A binder for this site on the plasmid maintenance system killer protein faces a mixed chemical problem. Hydrophobic side chains lie among acidic groups and exposed backbone, so covering the nonpolar surface risks burying polar atoms without partners.

Target sequence: MIQSFLDQATADLFAGKRTKANRHAVALWSVARRKLSALDAAVILGDLRSPPGNQLEPLKGDRKGQHSIRVNDQYRLCFVWTAEGPARVEFTDYHR

Starting minibinder, 64 residues: MKKLKKFLYKILFSIIRPFNRQARKEFAEAEKAGDKEKAEKYYNEAKGYNAIMAVARMEIIKLN

Modelled complex:
């Protein structure tokens, strides 16, 4: 189960709420929410390796200790994996 | 009916959550012990409980 969100824009996206803060996600809405549902359903980090299009990866630099899954070429869902599930979940524009 | 349905899903979530937590605990212990059969059993239990909780959460959100 998702334990927490880093920001309200991501929490509102998961809940299906359209806000000014998450307007940029409208075109990606169905994909992003499907990926958020996959995060919520995950029991272990390894569950997120499937499907392979998730491109589960550990993050580096300022985000060391976090992981991400791909939404598209520009956007990812970033999170910290905890013993009870993903925390600090963030839908964001991520460049490696 | 929305308030009652939402309340019933909240109860379901609350009932299942301790079973999910216990299954995750048992999984972690089985993994540490190298007991692959127990680990698979408790993984599948935790997955089942997690799925029920995820459905309940989504129904609560729909009813807000």
């Amino acid at each position: 189960m998702i334990q927490s969100f880093l920001d309200q824009a991501t929490a509102d996206l998961f809940a299906g709420k359209r806000t000014k803060a998450n307007r940029h996600a409208v075109a990606l809405w169905s994909v992003a929410r499907r990926k958020l549902s996959a995060l919520d359903a995950a029991v272990i980090l390894g569950d997120l390796r499937s499907p392979p299009g998730n491109q589960l990866e550990p993050l580096k630099g300022d985000r060391k200790g976090q992981h991400s899954i791909r939404v598209n070429d520009q956007y990812r869902l970033c999170f910290v994996w905890t013993a009870e599930g993903p925390a600090r979940v963030e839908f964001t524009d991520y460049h490696r | 009916m929305k308030k009652l349905k939402k309340f019933l899903y909240k109860i379901l979530f609350s009932i299942i959550r301790p079973f999910n937590r216990q299954a995750r605990k048992e999984f972690a212990e089985a993994e540490k012990a190298g007991d692959k059969e127990k680990a698979e059993k408790y993984y599948n239990e935790a997955k089942g409980y997690n799925a029920i909780m995820a459905v309940a959460r989504m129904e609560i959100i729909k009813l807000n």

Helix 1 of the binder faced the target loops around V43 and E84, while helix 2 ran from target D47 past D40 and M1 to F14 and A15. All structures and outcomes here came from computed predictions, with no affinity measured. Each candidate was made from the current lead, the best design up to that point.

## Candidate 1: F27L, N50F, A54L

Combining F27L in helix 1 with N50F and A54L in helix 2 scored far below the starting design. F27 had rested against target I44, N50 had hydrogen-bonded to the target backbone, and A54 had grazed target M1 and D40. The variant could not be placed reliably, and no single edit could be blamed.

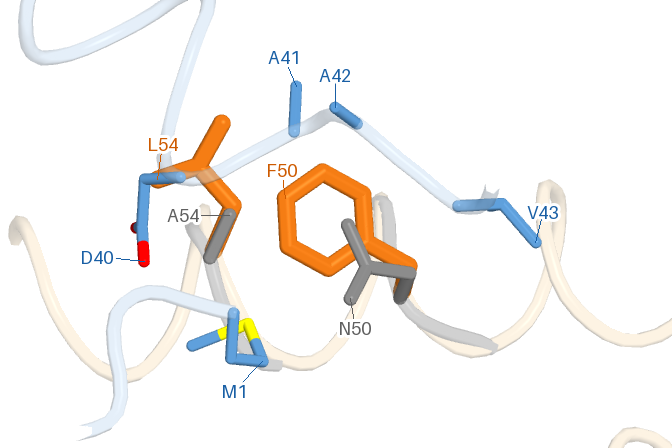
N50F and A54L overlaid on the earlier pose, with old side chains gray, new ones orange and target M1 and D40 to V43 blue. Here and below, any dashes link polar atoms that lie close in one sampled model; the text counts only contacts that most of the models share.

## Candidate 2: R57V

R57V, in helix 2, made the modelled interaction weaker. Arginine had lain against target M1 and F14 and formed a salt bridge with target D40. Valine kept only the M1 contact, suggesting that length and positive charge mattered here.

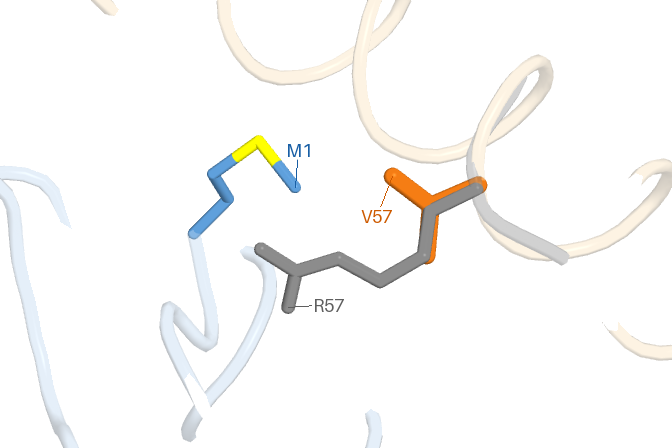
R57V beside target M1, with the old binder overlaid on the new pose.

## Candidate 3: R21K, K47W, R57M

With R21K, K47W and R57M, the design fell far below the current lead. The two arginines had paired with target E84 and D40, and K47 had touched target V43. Lost charge or added bulk might have been responsible, but no dependable model showed which.

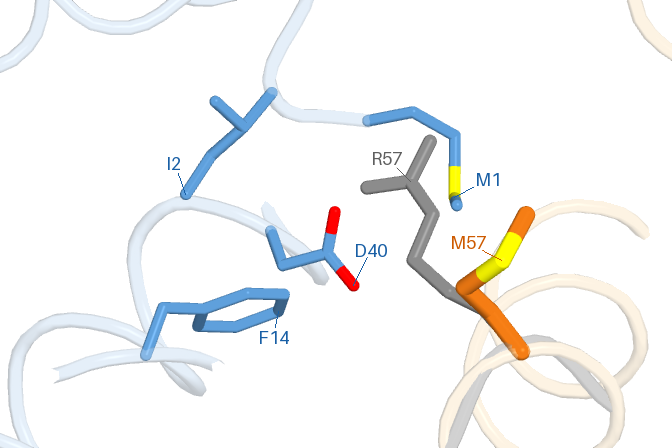
R57M overlaid on the earlier pose near target M1, I2, F14 and D40.

## Candidate 4: N50F

N50F alone strengthened the modelled interaction and gave the new current lead. Asparagine had hydrogen-bonded to the backbone of target M1, D40 and A41, and phenylalanine covered the same residues. Nonpolar contact apparently compensated for those bonds, even as binder M58 and I61 lost touch with target F14.

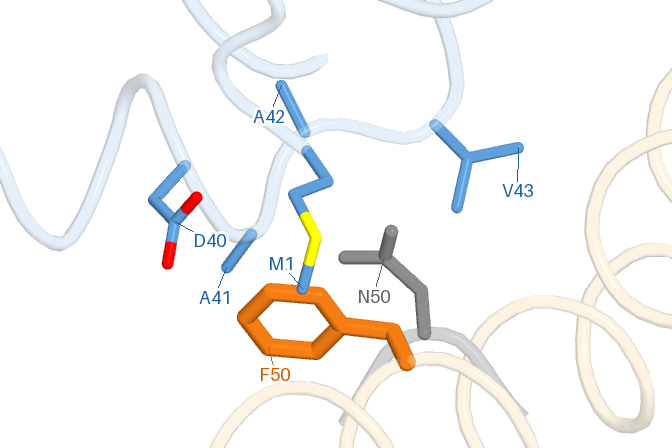
N50F against target M1 and D40 to V43.

## Candidate 5: A54M

Adding A54M left the modelled interaction much weaker. Alanine, a helical turn from binder F50, had only brushed target M1. Methionine may have crowded the neighbouring ring, although its placement was too uncertain to confirm this.

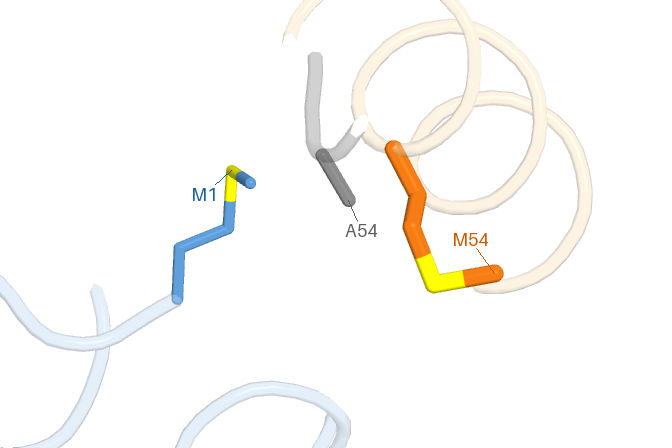
A54M near target M1.

## Candidate 6: K47M

K47M scored far below the current lead. This helix 2 lysine had contacted target V43 and donated a hydrogen bond to the backbone of target A41. Methionine has similar length but no donor, a plausible explanation in the absence of a reliable structure.

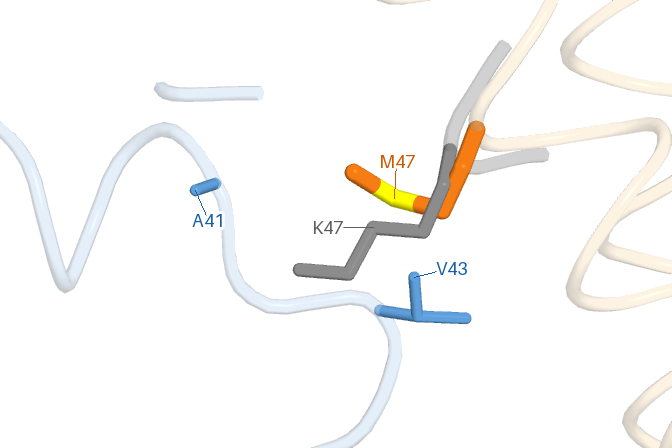
K47M overlaid on the earlier pose beside target A41 and V43.

## Candidate 7: Y43K

The modelled interaction became much weaker with Y43K. Tyrosine had leaned on target V43 and D47 and hydrogen-bonded to the latter. Lysine still reached V43 and formed a salt bridge with D47, while binder R24 lost its bond to the backbone of target A42. A charge pair seemed a poor substitute for the ring's broad surface.

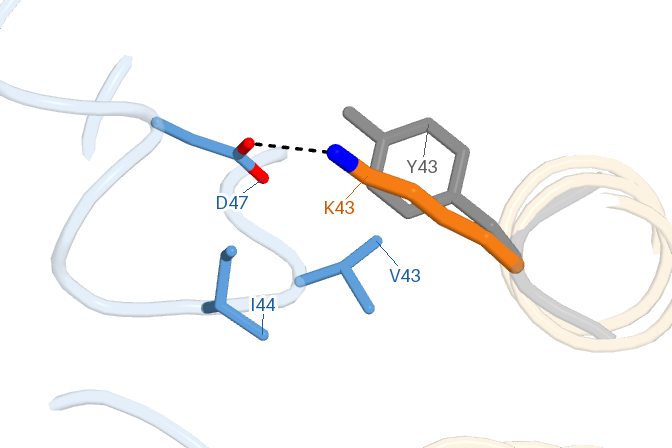
Y43K near target V43, I44 and D47.

## Candidate 8: I61E

I61E, near the end of helix 2, put the design far below the current lead. Isoleucine had contacted target A15. No trustworthy arrangement emerged, but a carboxylate would probably be costly to strip of water against that nonpolar patch.

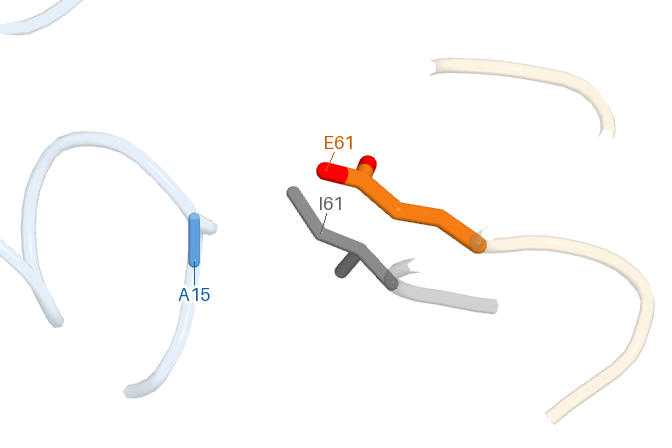
I61E beside target A15.

## Candidate 9: K32A

K32A scored level with the current lead and was not kept. Neither side chain at this helix 1 position made a persistent target contact, which fitted the neutral result.

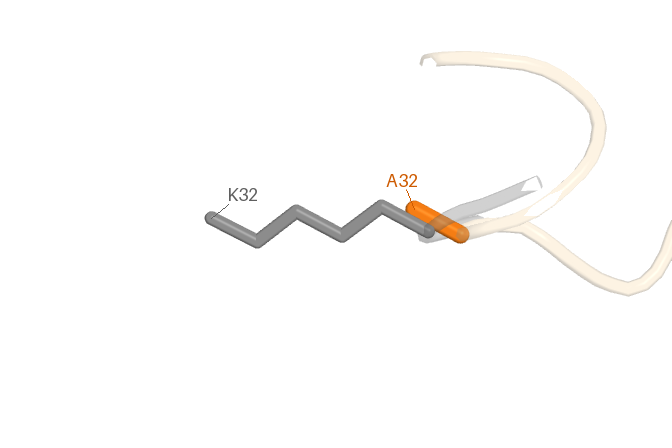
K32A, with no target residue close enough to draw.

## Candidate 10: R57Y

R57Y sharply weakened the modelled interaction, leaving the binder's position unresolved. Tyrosine could in principle cover target M1 and F14, but could not reproduce arginine's salt bridge with target D40. As with valine, the missing charge was a likely cause.

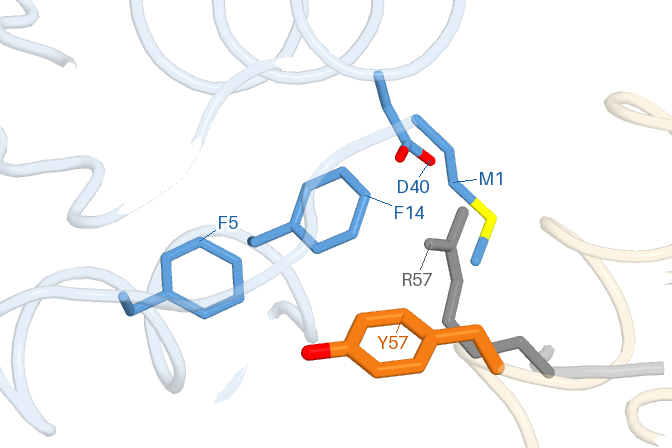
R57Y among target M1, F5, F14 and D40.

## Candidate 11: R24N, F27L, F50W

Together, R24N, F27L and F50W scored far below the current lead. R24 had reached from helix 1 to the backbone of target A42, V43, A83 and E84, a span that asparagine would struggle to cover. The other edits shrank the side chain at target I44 and enlarged the one over target M1. With no credible complex, their effects remained entangled.

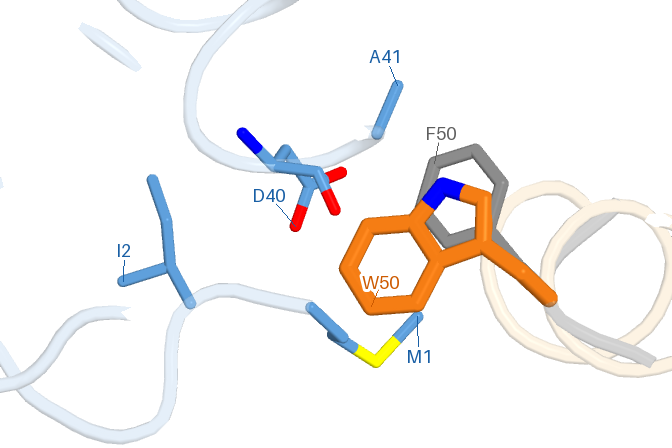
F50W overlaid on the earlier pose near target M1, I2, D40 and A41.

## Candidate 12: Y43I

Y43I gave a much weaker modelled interaction and no settled binding geometry. Isoleucine lacks both the flat ring that had met target V43 and the hydroxyl suited to target D47. Taken with the lysine result, this suggested that the position needed tyrosine's combination of shape and polarity.

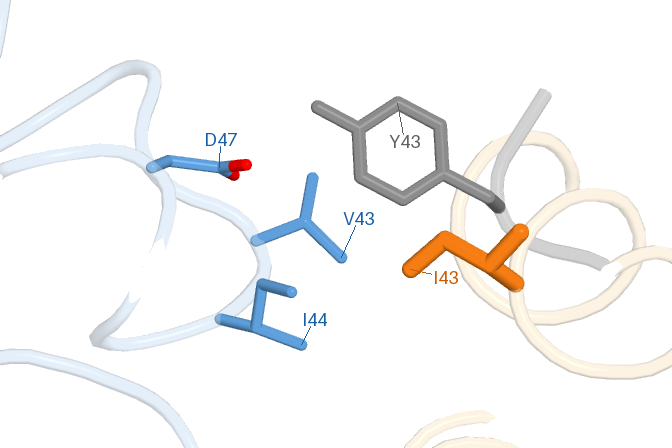
Y43I near target V43, I44 and D47.

## Candidate 13: F27L, E31M, F50N

The set F27L, E31M and F50N scored above the current lead and replaced it. L27 made lighter contact with target I44 than phenylalanine had, while M31 just reached that residue from a previously unengaged position. The restored N50 again bonded to the backbone of target M1, D40 and A41. Binder R57 gained a backbone bond to target I2, and binder M58 returned to target F14. The credit belonged to the set, since no edit was isolated.

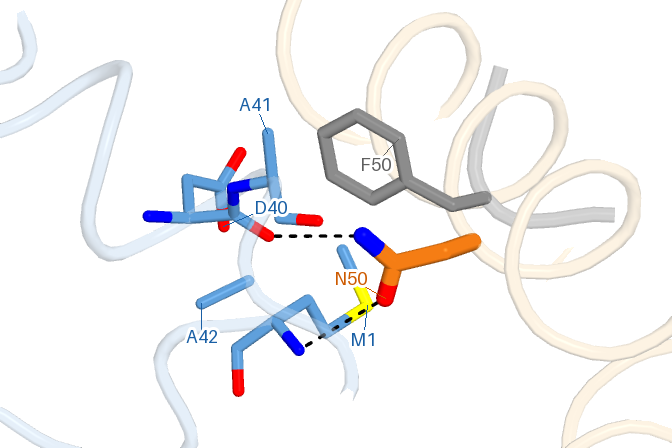
F50N against target M1, D40, A41 and A42.

## Candidate 14: R21N

R21N left the modelled interaction essentially unchanged and was set aside. Asparagine stayed against target E84 without the salt bridge, implying that this charge pair contributed little. Meanwhile, binder K47 took over from binder N50 in bonding to the backbone of target A41.

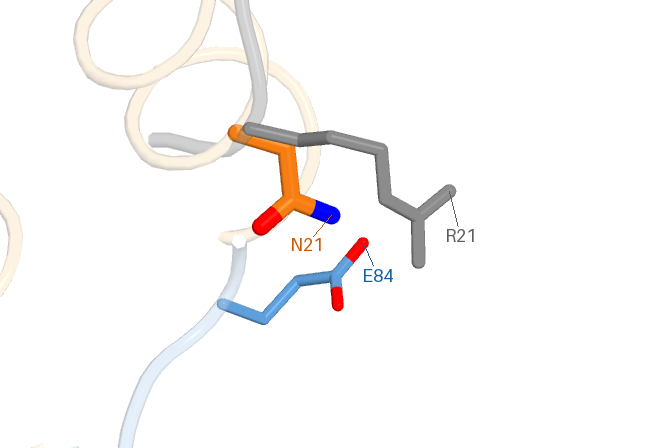
R21N beside target E84.

## Candidate 15: I61L

With I61L, the design scored about the same, so the current lead stood. Leucine covered target F14 and A15 as isoleucine had, although binder R57 lost its F14 contact. Nonpolar character appeared to matter more than branching.

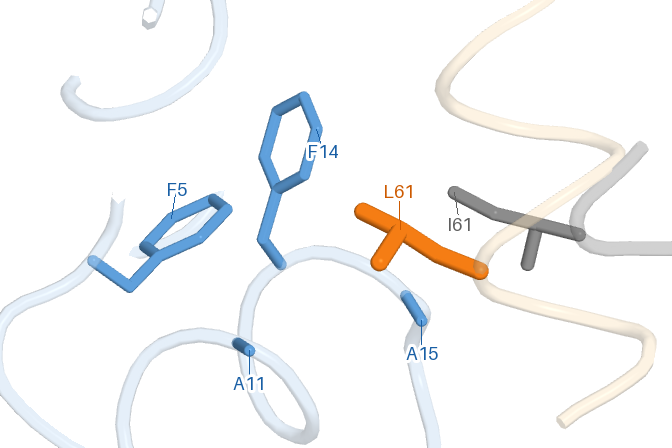
I61L near target F5, A11, F14 and A15.

## Candidate 16: A54M

A54M, now with asparagine at position 50, made the modelled interaction stronger and was carried forward. Where alanine had skimmed the surface, methionine settled against target D40 and A41. Binder K47 gained a salt bridge with target D47 and replaced binder N50 as the partner of the target A41 backbone, while binder R24 gained a backbone bond to target E84.

The same edit had scored very poorly beside F50. Two large neighbours may have competed for space, though those leads also differed at positions 27 and 31.

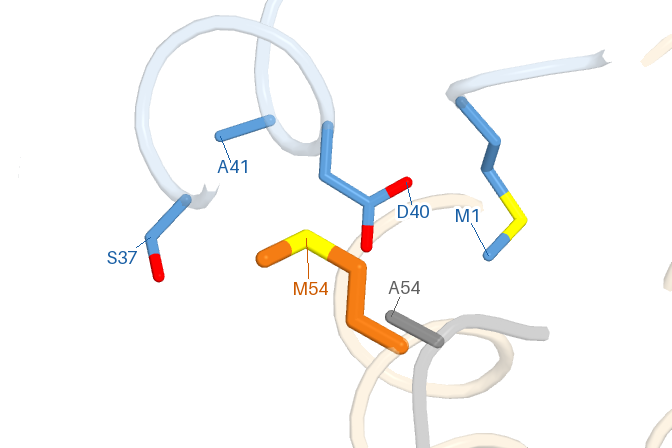
A54M among target M1, S37, D40 and A41.

## Candidate 17: R24H

R24H scored below the current lead. Histidine still touched target V43 and E84, but exchanged arginine's backbone bonds to target A42, V43 and E84 for a bond to target A83. Binder K47 also lost its polar contacts. The shorter side chain seemed unable to tie both loops together.

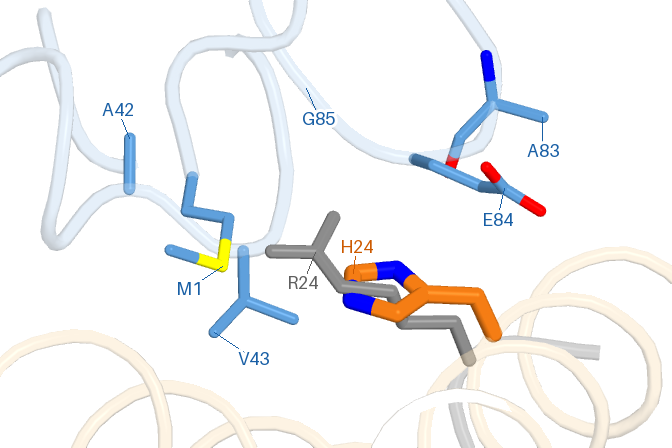
R24H near target A42, V43, A83 and E84.

## Candidate 18: N50H

After N50H, the modelled interaction was far weaker. Histidine added contact with target A41 and V43 and kept the backbone bond to target D40, but lost that to target M1. Binder R24 traded its bonds to target A42 and E84 for one to A83, so the ring may have disturbed the surrounding polar network.

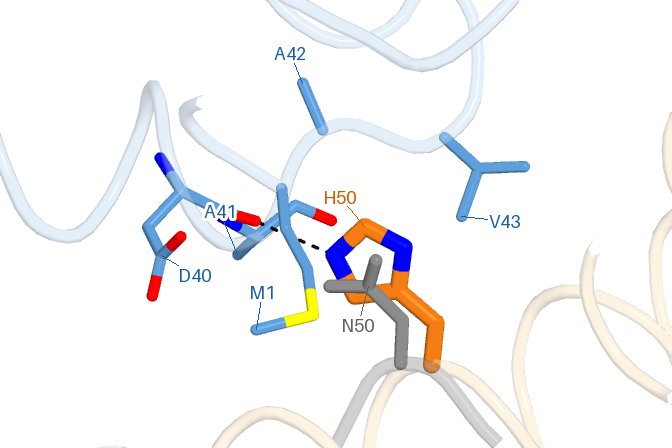
N50H against target M1 and D40 to V43.

## Candidate 19: R21M

R21M scored on a par with the current lead and was not adopted. Methionine remained against target E84, and the salt bridge again appeared dispensable.

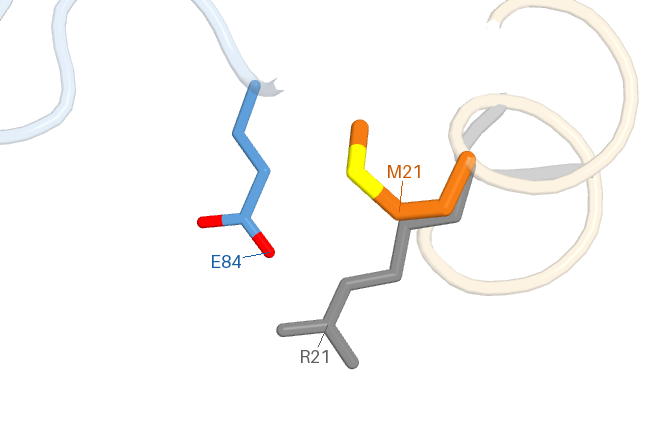
R21M beside target E84.

## What the predictions favored

Candidate 16 was the best overall. Carrying F27L, E31M and A54M, it scored far above the start and had a confidently predicted interface.

Final sequence: MKKLKKFLYKILFSIIRPFNRQARKELAEAMKAGDKEKAEKYYNEAKGYNAIMMVARMEIIKLN

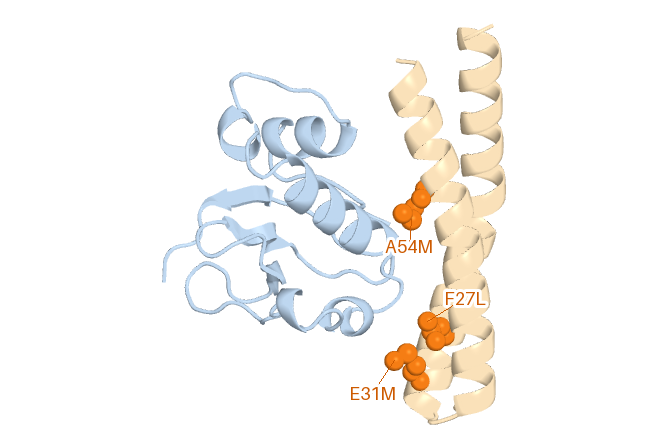
The final complex, with the target pale blue, the binder pale orange and side chains that differ from the start as orange spheres.

The predictions favored binder side chains that combined surface coverage with a well-placed polar group. R24 bridged the backbone of two target loops, Y43 and K47 covered target V43 while engaging target D47, and R57 lay across target M1 and F14 while pairing with target D40. Position 50 accepted asparagine or, beside A54, phenylalanine. The best design joined N50 with M54.

Around this core, nonpolar residues suited the site: L27 and M31 at target I44, M58 at target F14, and isoleucine or leucine at position 61. Binder positions 21 and 32 tolerated the edits tried singly. The models argued against shortening R24, replacing Y43, removing the charge at 47 or 57, placing histidine at 50 or an acid at 61, and making both 50 and 54 bulky.